The target is a DUF4252 domain-containing protein from a Cyclobacteriaceae bacterium.

Target sequence: MKFTVTIALVFQWSAFVLAQGNPIMTPEEMIELIPKKIEGFNLAEQHKGRMMKIGTLSYSMVERSFSKNKRKVTILLFDYNNAPIMYRQATGKWQSQPDEESDTLIDRSFLYEDNQGREYYRKFTNSSQIFLGINNRFYLMLTGEGVESETLHAILRLFPLSAFLQQTDFTNAKHR

Starting minibinder: MTLEEQLDELEDVLVEQYKKERIFGGPSGLEGVEEAKTEEELLAASRKNAKALVKEIRKAVES

Predicted complex (target, then binder):
Amino acid sequence: MKFTVTIALVFQWSAFVLAQGNPIMTPEEMIELIPKKIEGFNLAEQHKGRMMKIGTLSYSMVERSFSKNKRKVTILLFDYNNAPIMYRQATGKWQSQPDEESDTLIDRSFLYEDNQGREYYRKFTNSSQIFLGINNRFYLMLTGEGVESETLHAILRLFPLSAFLQQTDFTNAKHR
Amino acid sequence: MTLEEQLDELEDVLVEQYKKERIFGGPSGLEGVEEAKTEEELLAASRKNAKALVKEIRKAVES
Repeated sequence: MKFTVTIALVFQWSAFVLAQGNPIMTPEEMIELIPKKIEGFNLAEQHKGRMMKIGTLSYSMVERSFSKNKRKVTILLFDYNNAPIMYRQATGKWQSQPDEESDTLIDRSFLYEDNQGREYYRKFTNSSQIFLGINNRFYLMLTGEGVESETLHAILRLFPLSAFLQQTDFTNAKHR
Repeated sequence: MTLEEQLDELEDVLVEQYKKERIFGGPSGLEGVEEAKTEEELLAASRKNAKALVKEIRKAVES
């Protein structure tokens, strides 16, 4: 049983990877990578999640929002491990876009713990966004309404980036 | 769901995503979204970009 079952599982894993593409996290797994608490805000609503299948491609996403008074932070996280064309569309032009910093707008690329990102801040409306690509797989969007970009950077520091890498290791261990 | 139904659903999902990115000037390089001055223009630009990506995905999954 043990040896025969192990061989069957390994063979099945290999066939799954080759025939069905790369594994992705479920929305229920992904929500555990997102902060449950943000200082100065309340959890605004139930989180949302979706899995999408398009032929041989698939991806998952989750959304969690926080608010207090007229200020809102929205977090979107995508797992594009089986949709690389979507990862590239979302992240691929950040370094080629000129950086801009003016009296009204910040729009520039940045690196965060060796991950490529882009940030926007519209000064007159106090509207902010941070986008981050992680491990050529995860696409993260932070959106602040009535929230300064400095606050979004502080929120970004709450994300457990090491745990994103451990998701890859955990997936590989399950197929041993 | 058929592939056509999956692509139609993806287009609608992308429209809603791109509208969110336009509101805050997202970095995806979306044509016409940042310049939109009305909700109608924003929706139209978001749909145009969604259709473009759906076209590329159709090509990828049918090849």

The structures and binding effects described here are computed, not measured, and would need confirming by experiment.

## K20 and I57

What happens when the binder takes K20G and I57V? Predicted affinity stays about the same. Glycine gives up the first helix's salt bridge to target E63. On the second helix, the shorter valine keeps target I54 but no longer packs against I85 and M86. These contacts appear dispensable here, and the starting design remains the best so far.

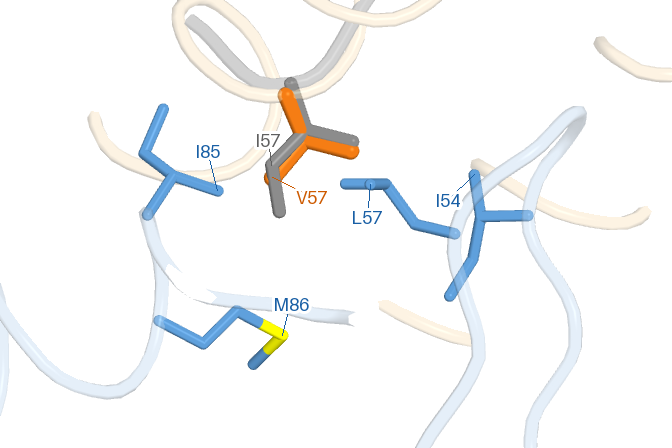
I57V beside target I54, L57, I85 and M86, with the old side chain gray, the new one orange and target residues blue. Only one of the repeated predictions is pictured each time, with dashes for its possible hydrogen bonds; the text follows the consensus of the predictions, so the two can differ.

## V13 and the loop

How does the binder fare with V13W, F24S, G25D and P27L? Predicted affinity decreases. The tryptophan trades target M52 for M61 and F78. Serine leaves the phenylalanine's site around target S127, Q129, T143 and E145 for Y120 and F131, while D25 and L27 only graze the surface. The binder shifts, and its L10 and Q17 lose their packing, which may outweigh the new contacts.

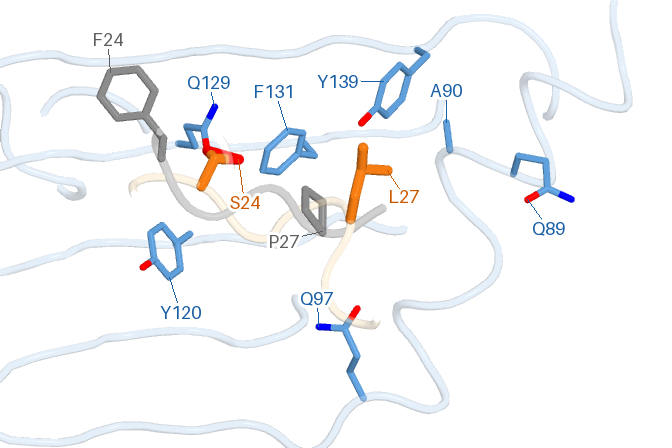
F24S and P27L, with target residues including Q97, Y120, Q129 and F131.

## Two glutamates

Do E21S and E34Q make a difference? Predicted affinity is essentially unchanged. Serine drops the hydrogen bond from binder E21 to target Y139, and position 34 makes no lasting contact either way. That bond seems to be optional.

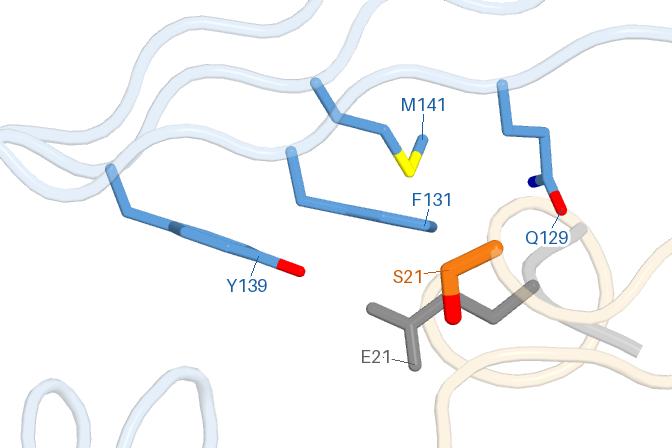
E21S near target Q129, F131, Y139 and M141.

## First helix and loop

What about L7M, Y18H, F24L and G26E? There is no clear change in predicted affinity. Methionine preserves the hydrophobic contact with target I54, H18 sits clear of the target, and E26 only brushes R122. Leucine loses all of F24's packing, perhaps offset by gains elsewhere, including a hydrogen bond from binder Q17 to target Y80.

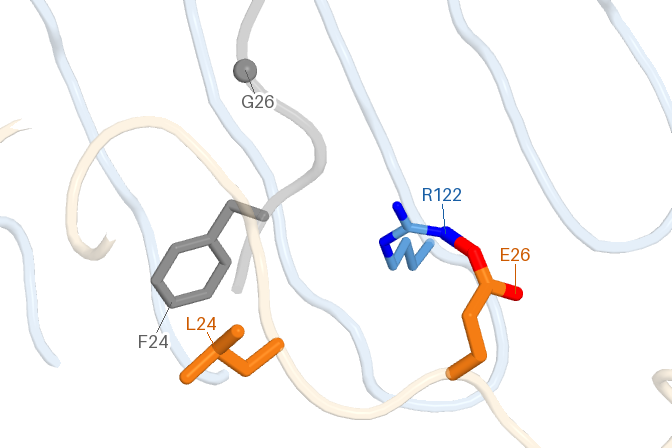
F24L and G26E near target R122, with the old binder laid onto the new pose.

## E9 and E21

Where do E9K and E21G lead? Predicted affinity holds level. Lysine packs on target M52 as glutamate did, despite the opposite charge. Glycine exchanges the Y139 hydrogen bond for a backbone bond to target Q129. The binder moves, and its R22 replaces K20 as the partner of target E63, a possible compensation.

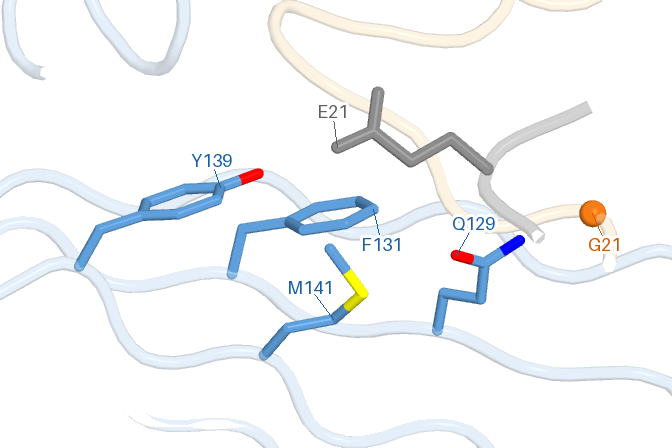
E21G with target Q129, F131, Y139 and M141.

## Along the first helix

How do Q6I, E9D, Q17N and S28P play out? They bring a large decrease in predicted affinity. Isoleucine cannot make Q6's hydrogen bonds to the backbone of target K53 and G55. D9 leaves target M52 for a salt bridge with R50, the shorter N17 hardly reaches F78, and P28 stays peripheral. Binder L3, L10 and V13 also lose packing on target I54 or M52, so a loosened helix is a plausible cause.

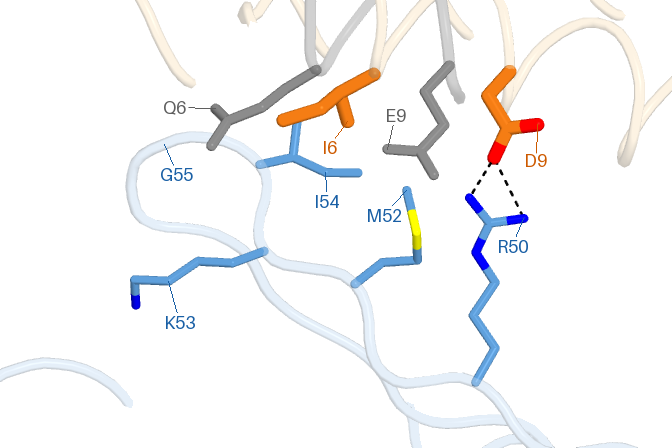
Q6I and E9D beside target R50, M52, K53, I54 and G55.

## One change in each helix

What follows from L14P and I57N? Predicted affinity decreases sharply, and the binding mode can no longer be modelled with confidence. Binder L14 only skimmed target M86, but proline tends to break a helix. Asparagine puts a polar group where I57 met the hydrophobic target residues I54, I85 and M86. Either could be responsible.

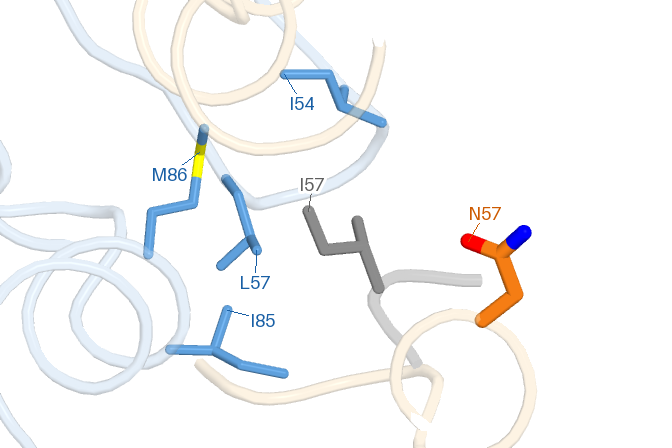
I57N near target I54, L57, I85 and M86, with the variant laid onto the earlier design's pose.

## Four helical positions

And the combination of L3A, L14K, Q17L and E21G? Predicted affinity decreases a great deal. Alanine loses target I54, leucine makes little contact with F78, and G21 again bonds to Q129 through its backbone. The binder shifts, costing K20 its salt bridge and F24 some packing. E21G was tolerated earlier, which casts suspicion on the others. K14 only skims target M86, but a charge there might disturb the binder's own fold.

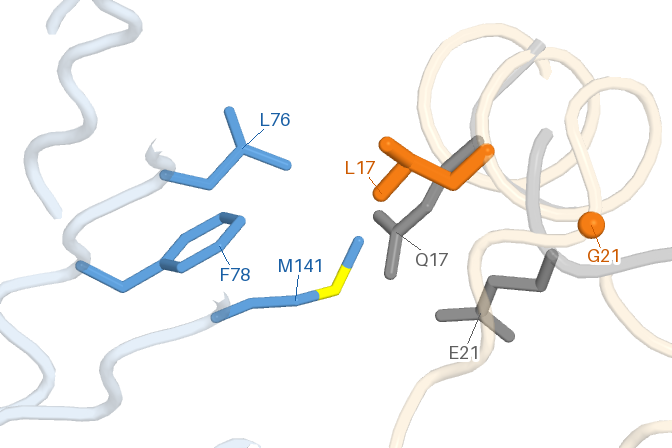
E21G and Q17L near target L76, F78 and M141, with the old binder laid onto the new pose.

## I23 and K55

What do I23K and K55A do? Predicted affinity increases, making this the best design so far, and both mutations carry forward. I23 hardly met the target, whereas lysine lies against target T143 and E145 and forms a salt bridge with the latter. Binder Q17 gains a hydrogen bond to target Y80, and F24 a backbone bond to R122. Position 55 has no stable contact, so lysine's long, charged side chain is the likelier contributor, though alanine could favor the helix.

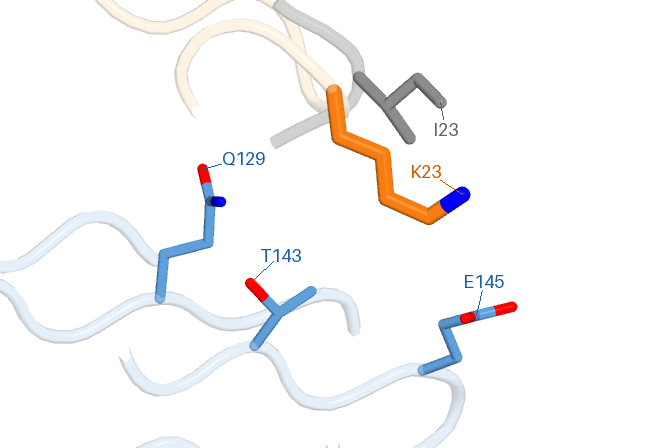
I23K with target Q129, T143 and E145.

## E9 and V61

How does this design respond to E9M and V61W? Its predicted affinity decreases. Methionine keeps the contact with target M52, but tryptophan rests on G55 instead of valine's partner, L57. Binder Q6 loses its hold on target K53, and Q17 its bond to Y80. The large ring may fit poorly beside this strand.

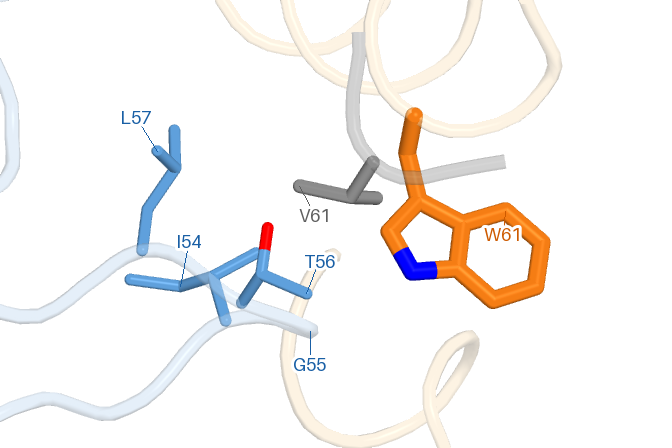
V61W beside target I54, G55, T56 and L57.

## Around the loop and second helix

What comes of Y18T, K23Y, L53F and E56A? A steep decrease in predicted affinity. Tyrosine gives up K23's contacts with target T143 and E145, and alanine loses E56's packing on I85 and salt bridge to R88. F53 adds target M86 to its Q89 contact, while T18 is out of reach. The binder shifts, placing its K20 near the like charge of target K48. The damage may well be shared.

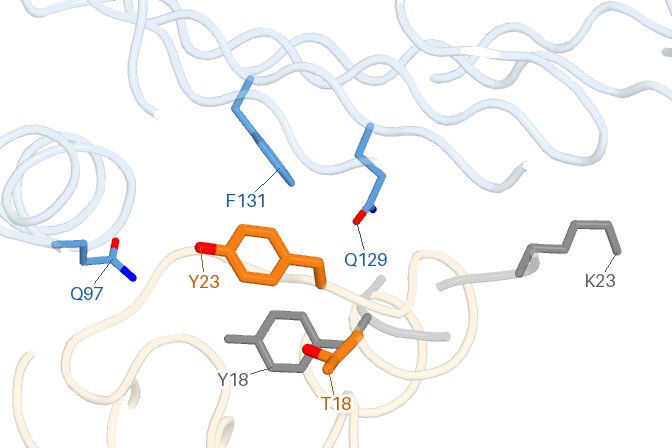
K23Y and Y18T near target Q97, Q129 and F131, with the old binder laid onto the new pose.

## Polar positions on both helices

Does it matter if we introduce Q6A, E9K, K20R and E56H? Predicted affinity hardly moves. Alanine keeps target I54 without Q6's hydrogen bonds, and K9 stays on M52. Arginine retains the E63 salt bridge and adds packing on L76. Histidine keeps I85 but not the R88 salt bridge, and binder K23 loses its bridge to target E145. Packing may count for more than these polar links.

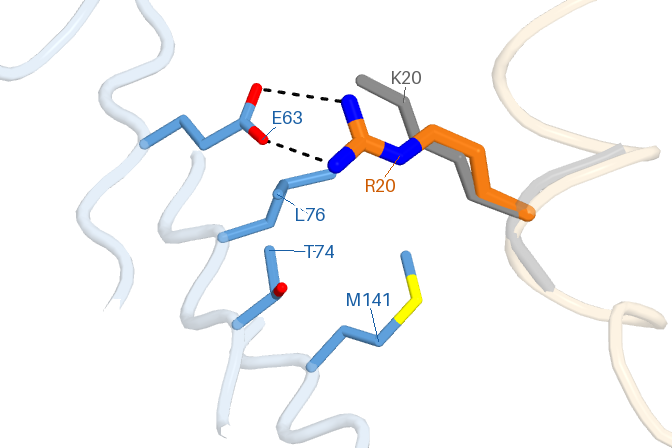
K20R among target E63, T74, L76 and M141.

## Two leucines

What is the effect of L3F and L30R? Predicted affinity remains comparable. Phenylalanine covers target I54, as leucine did, and extends to G55, while binder Q6 loses its bond to K53. Position 30 goes from grazing target Q89 to no lasting contact. The start of the helix appears to accept a larger hydrophobic group without benefit.

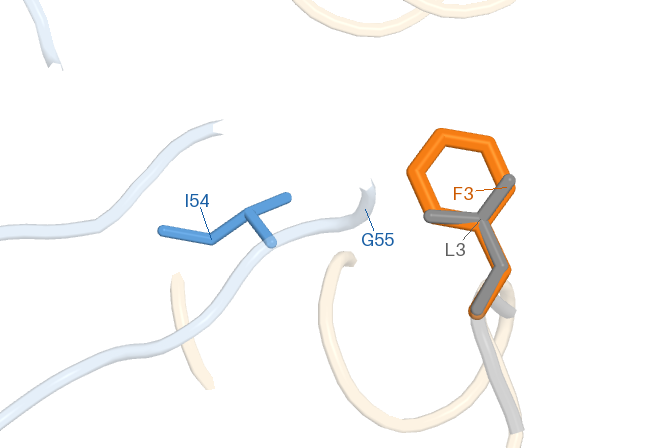
L3F against target I54 and G55.

## G29 and E35

How do G29L and E35N compare with the best design so far? Predicted affinity decreases. Leucine packs against target K93, W94 and Q97, where glycine made only faint contact, and position 35 stays off the interface. Binder F24 loses its backbone bond to target R122. The added packing does not explain the result; perhaps the loop needs glycine's flexibility.

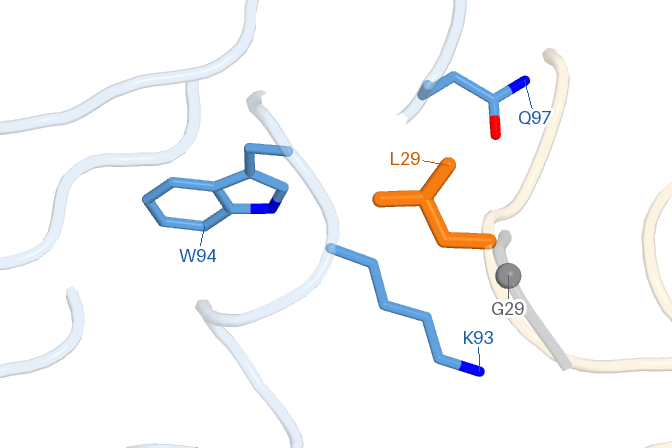
G29L beside target K93, W94 and Q97.

## Changes of size and charge

What if the binder carries L7G, E21D, F24W and E56R? Predicted affinity decreases markedly. Glycine nearly abandons target I54 and may weaken the helix. The shorter aspartate loses F131, M141 and Y139 as firm partners. Tryptophan leaves F24's site for target M141, and arginine swaps I85 and R88 for a hydrogen bond to Q89. Binder L10 and Q17 lose packing too, suggesting disruption across the interface.

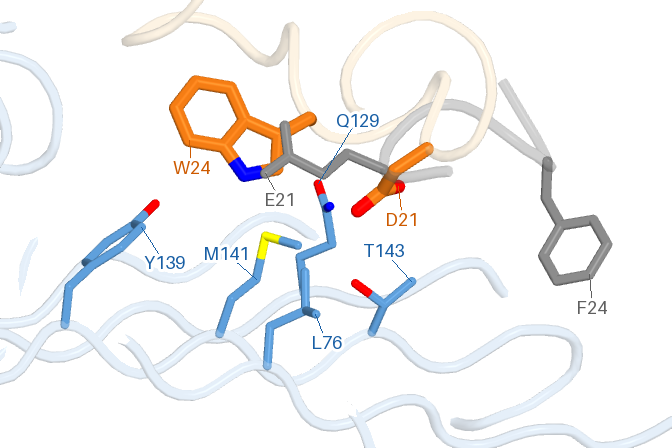
F24W and E21D near target L76, Q129, Y139, M141 and T143, with the old binder laid onto the new pose.

## Aromatics on the helices

How do Q6D, E9W, L53Y and I57F turn out? The decrease in predicted affinity is large. Aspartate loses Q6's bonds to the target backbone, while W9 and Y53 retain target M52 and Q89, respectively. F57 keeps target L57 and I85 but loses I54 and M86. Since Q6A was tolerated, the missing bonds seem an incomplete explanation, and the rings may fit poorly.

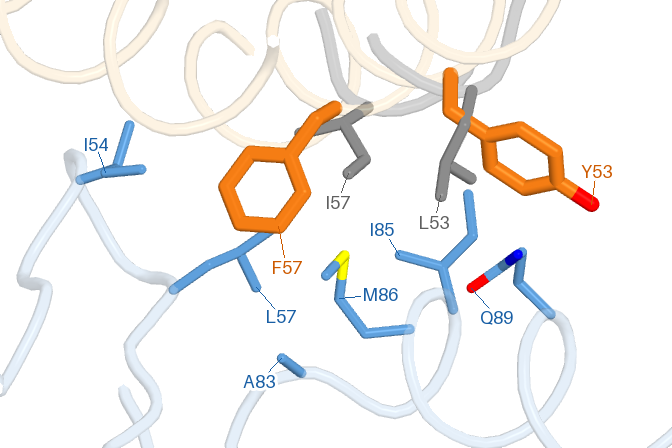
I57F and L53Y with target I54, L57, A83, I85, M86 and Q89.

## Small substitutions

What do we get from G26A, E34D, E39A and V61I? Predicted affinity increases, and all four mutations are kept. Alanine's methyl group packs against the aromatic target residues Y120 and F131, while binder G25 and P27 gain backbone bonds to target Y120 and Q97. Isoleucine keeps target L57 and also reaches I54. Positions 34 and 39 make no stable contact, and K23's salt bridge disappears. A closer fit at 26 and 61 is a reasonable explanation, though neither was tested alone.

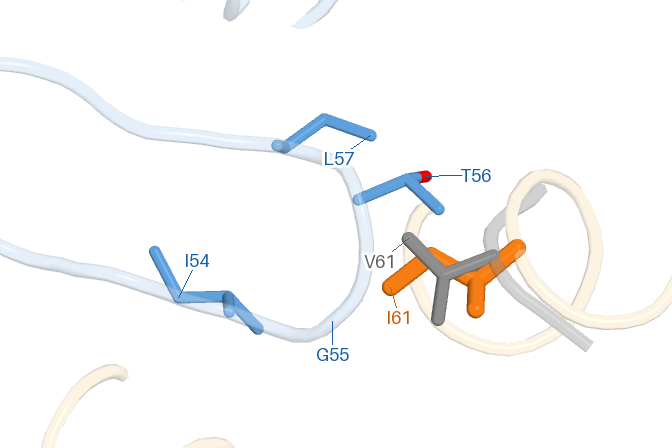
V61I beside target I54, G55, T56 and L57.

## What this target wants

The best design overall combines I23K, G26A, E34D, E39A, K55A and V61I. Its predicted affinity is far higher than the starting design's, and its interface is modelled with confidence.

Final sequence: MTLEEQLDELEDVLVEQYKKERKFGAPSGLEGVDEAKTAEELLAASRKNAKALVAEIRKAIES

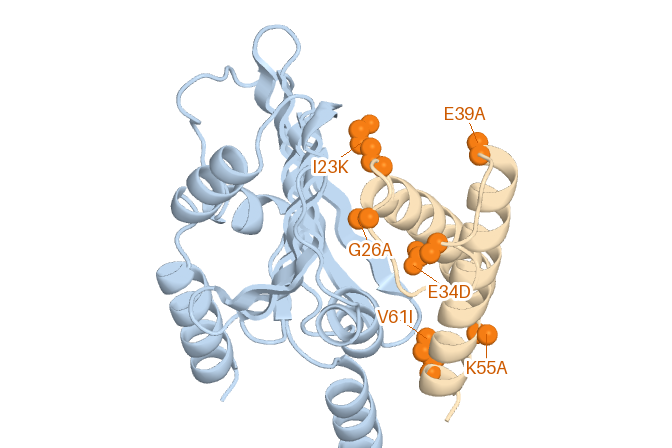
The final complex, with the target pale blue, the binder pale orange and side chains that differ from the start as orange spheres.

The predictions favor hydrophobic coverage of target M52, I54, L57, I85 and M86. Binder L3, L7, L10 and V13 supply it from one helix, and I57 and I61 from the other. Modest substitutions such as L7M and I57V are tolerated, as is L3F. Binder Q17 suits target F78 and Y80, offering both packing and a hydrogen bond.

In the loop, they favor lysine at 23 beside target T143 and E145, alanine at 26 against Y120 and F131, and glycine at 29. F24 makes broad contact, although a variant with leucine there holds level. The individual polar bonds of binder Q6, K20, E21, K23 and E56 appear negotiable.

The changes to be wary of are aromatic rings at binder positions 13, 53, 57 and 61, very small residues at 3 and 7, proline or lysine at 14, a polar residue at 57, and replacements for Q17. Each appears only alongside other mutations, so these cautions are inferences from variants with lower predicted affinity.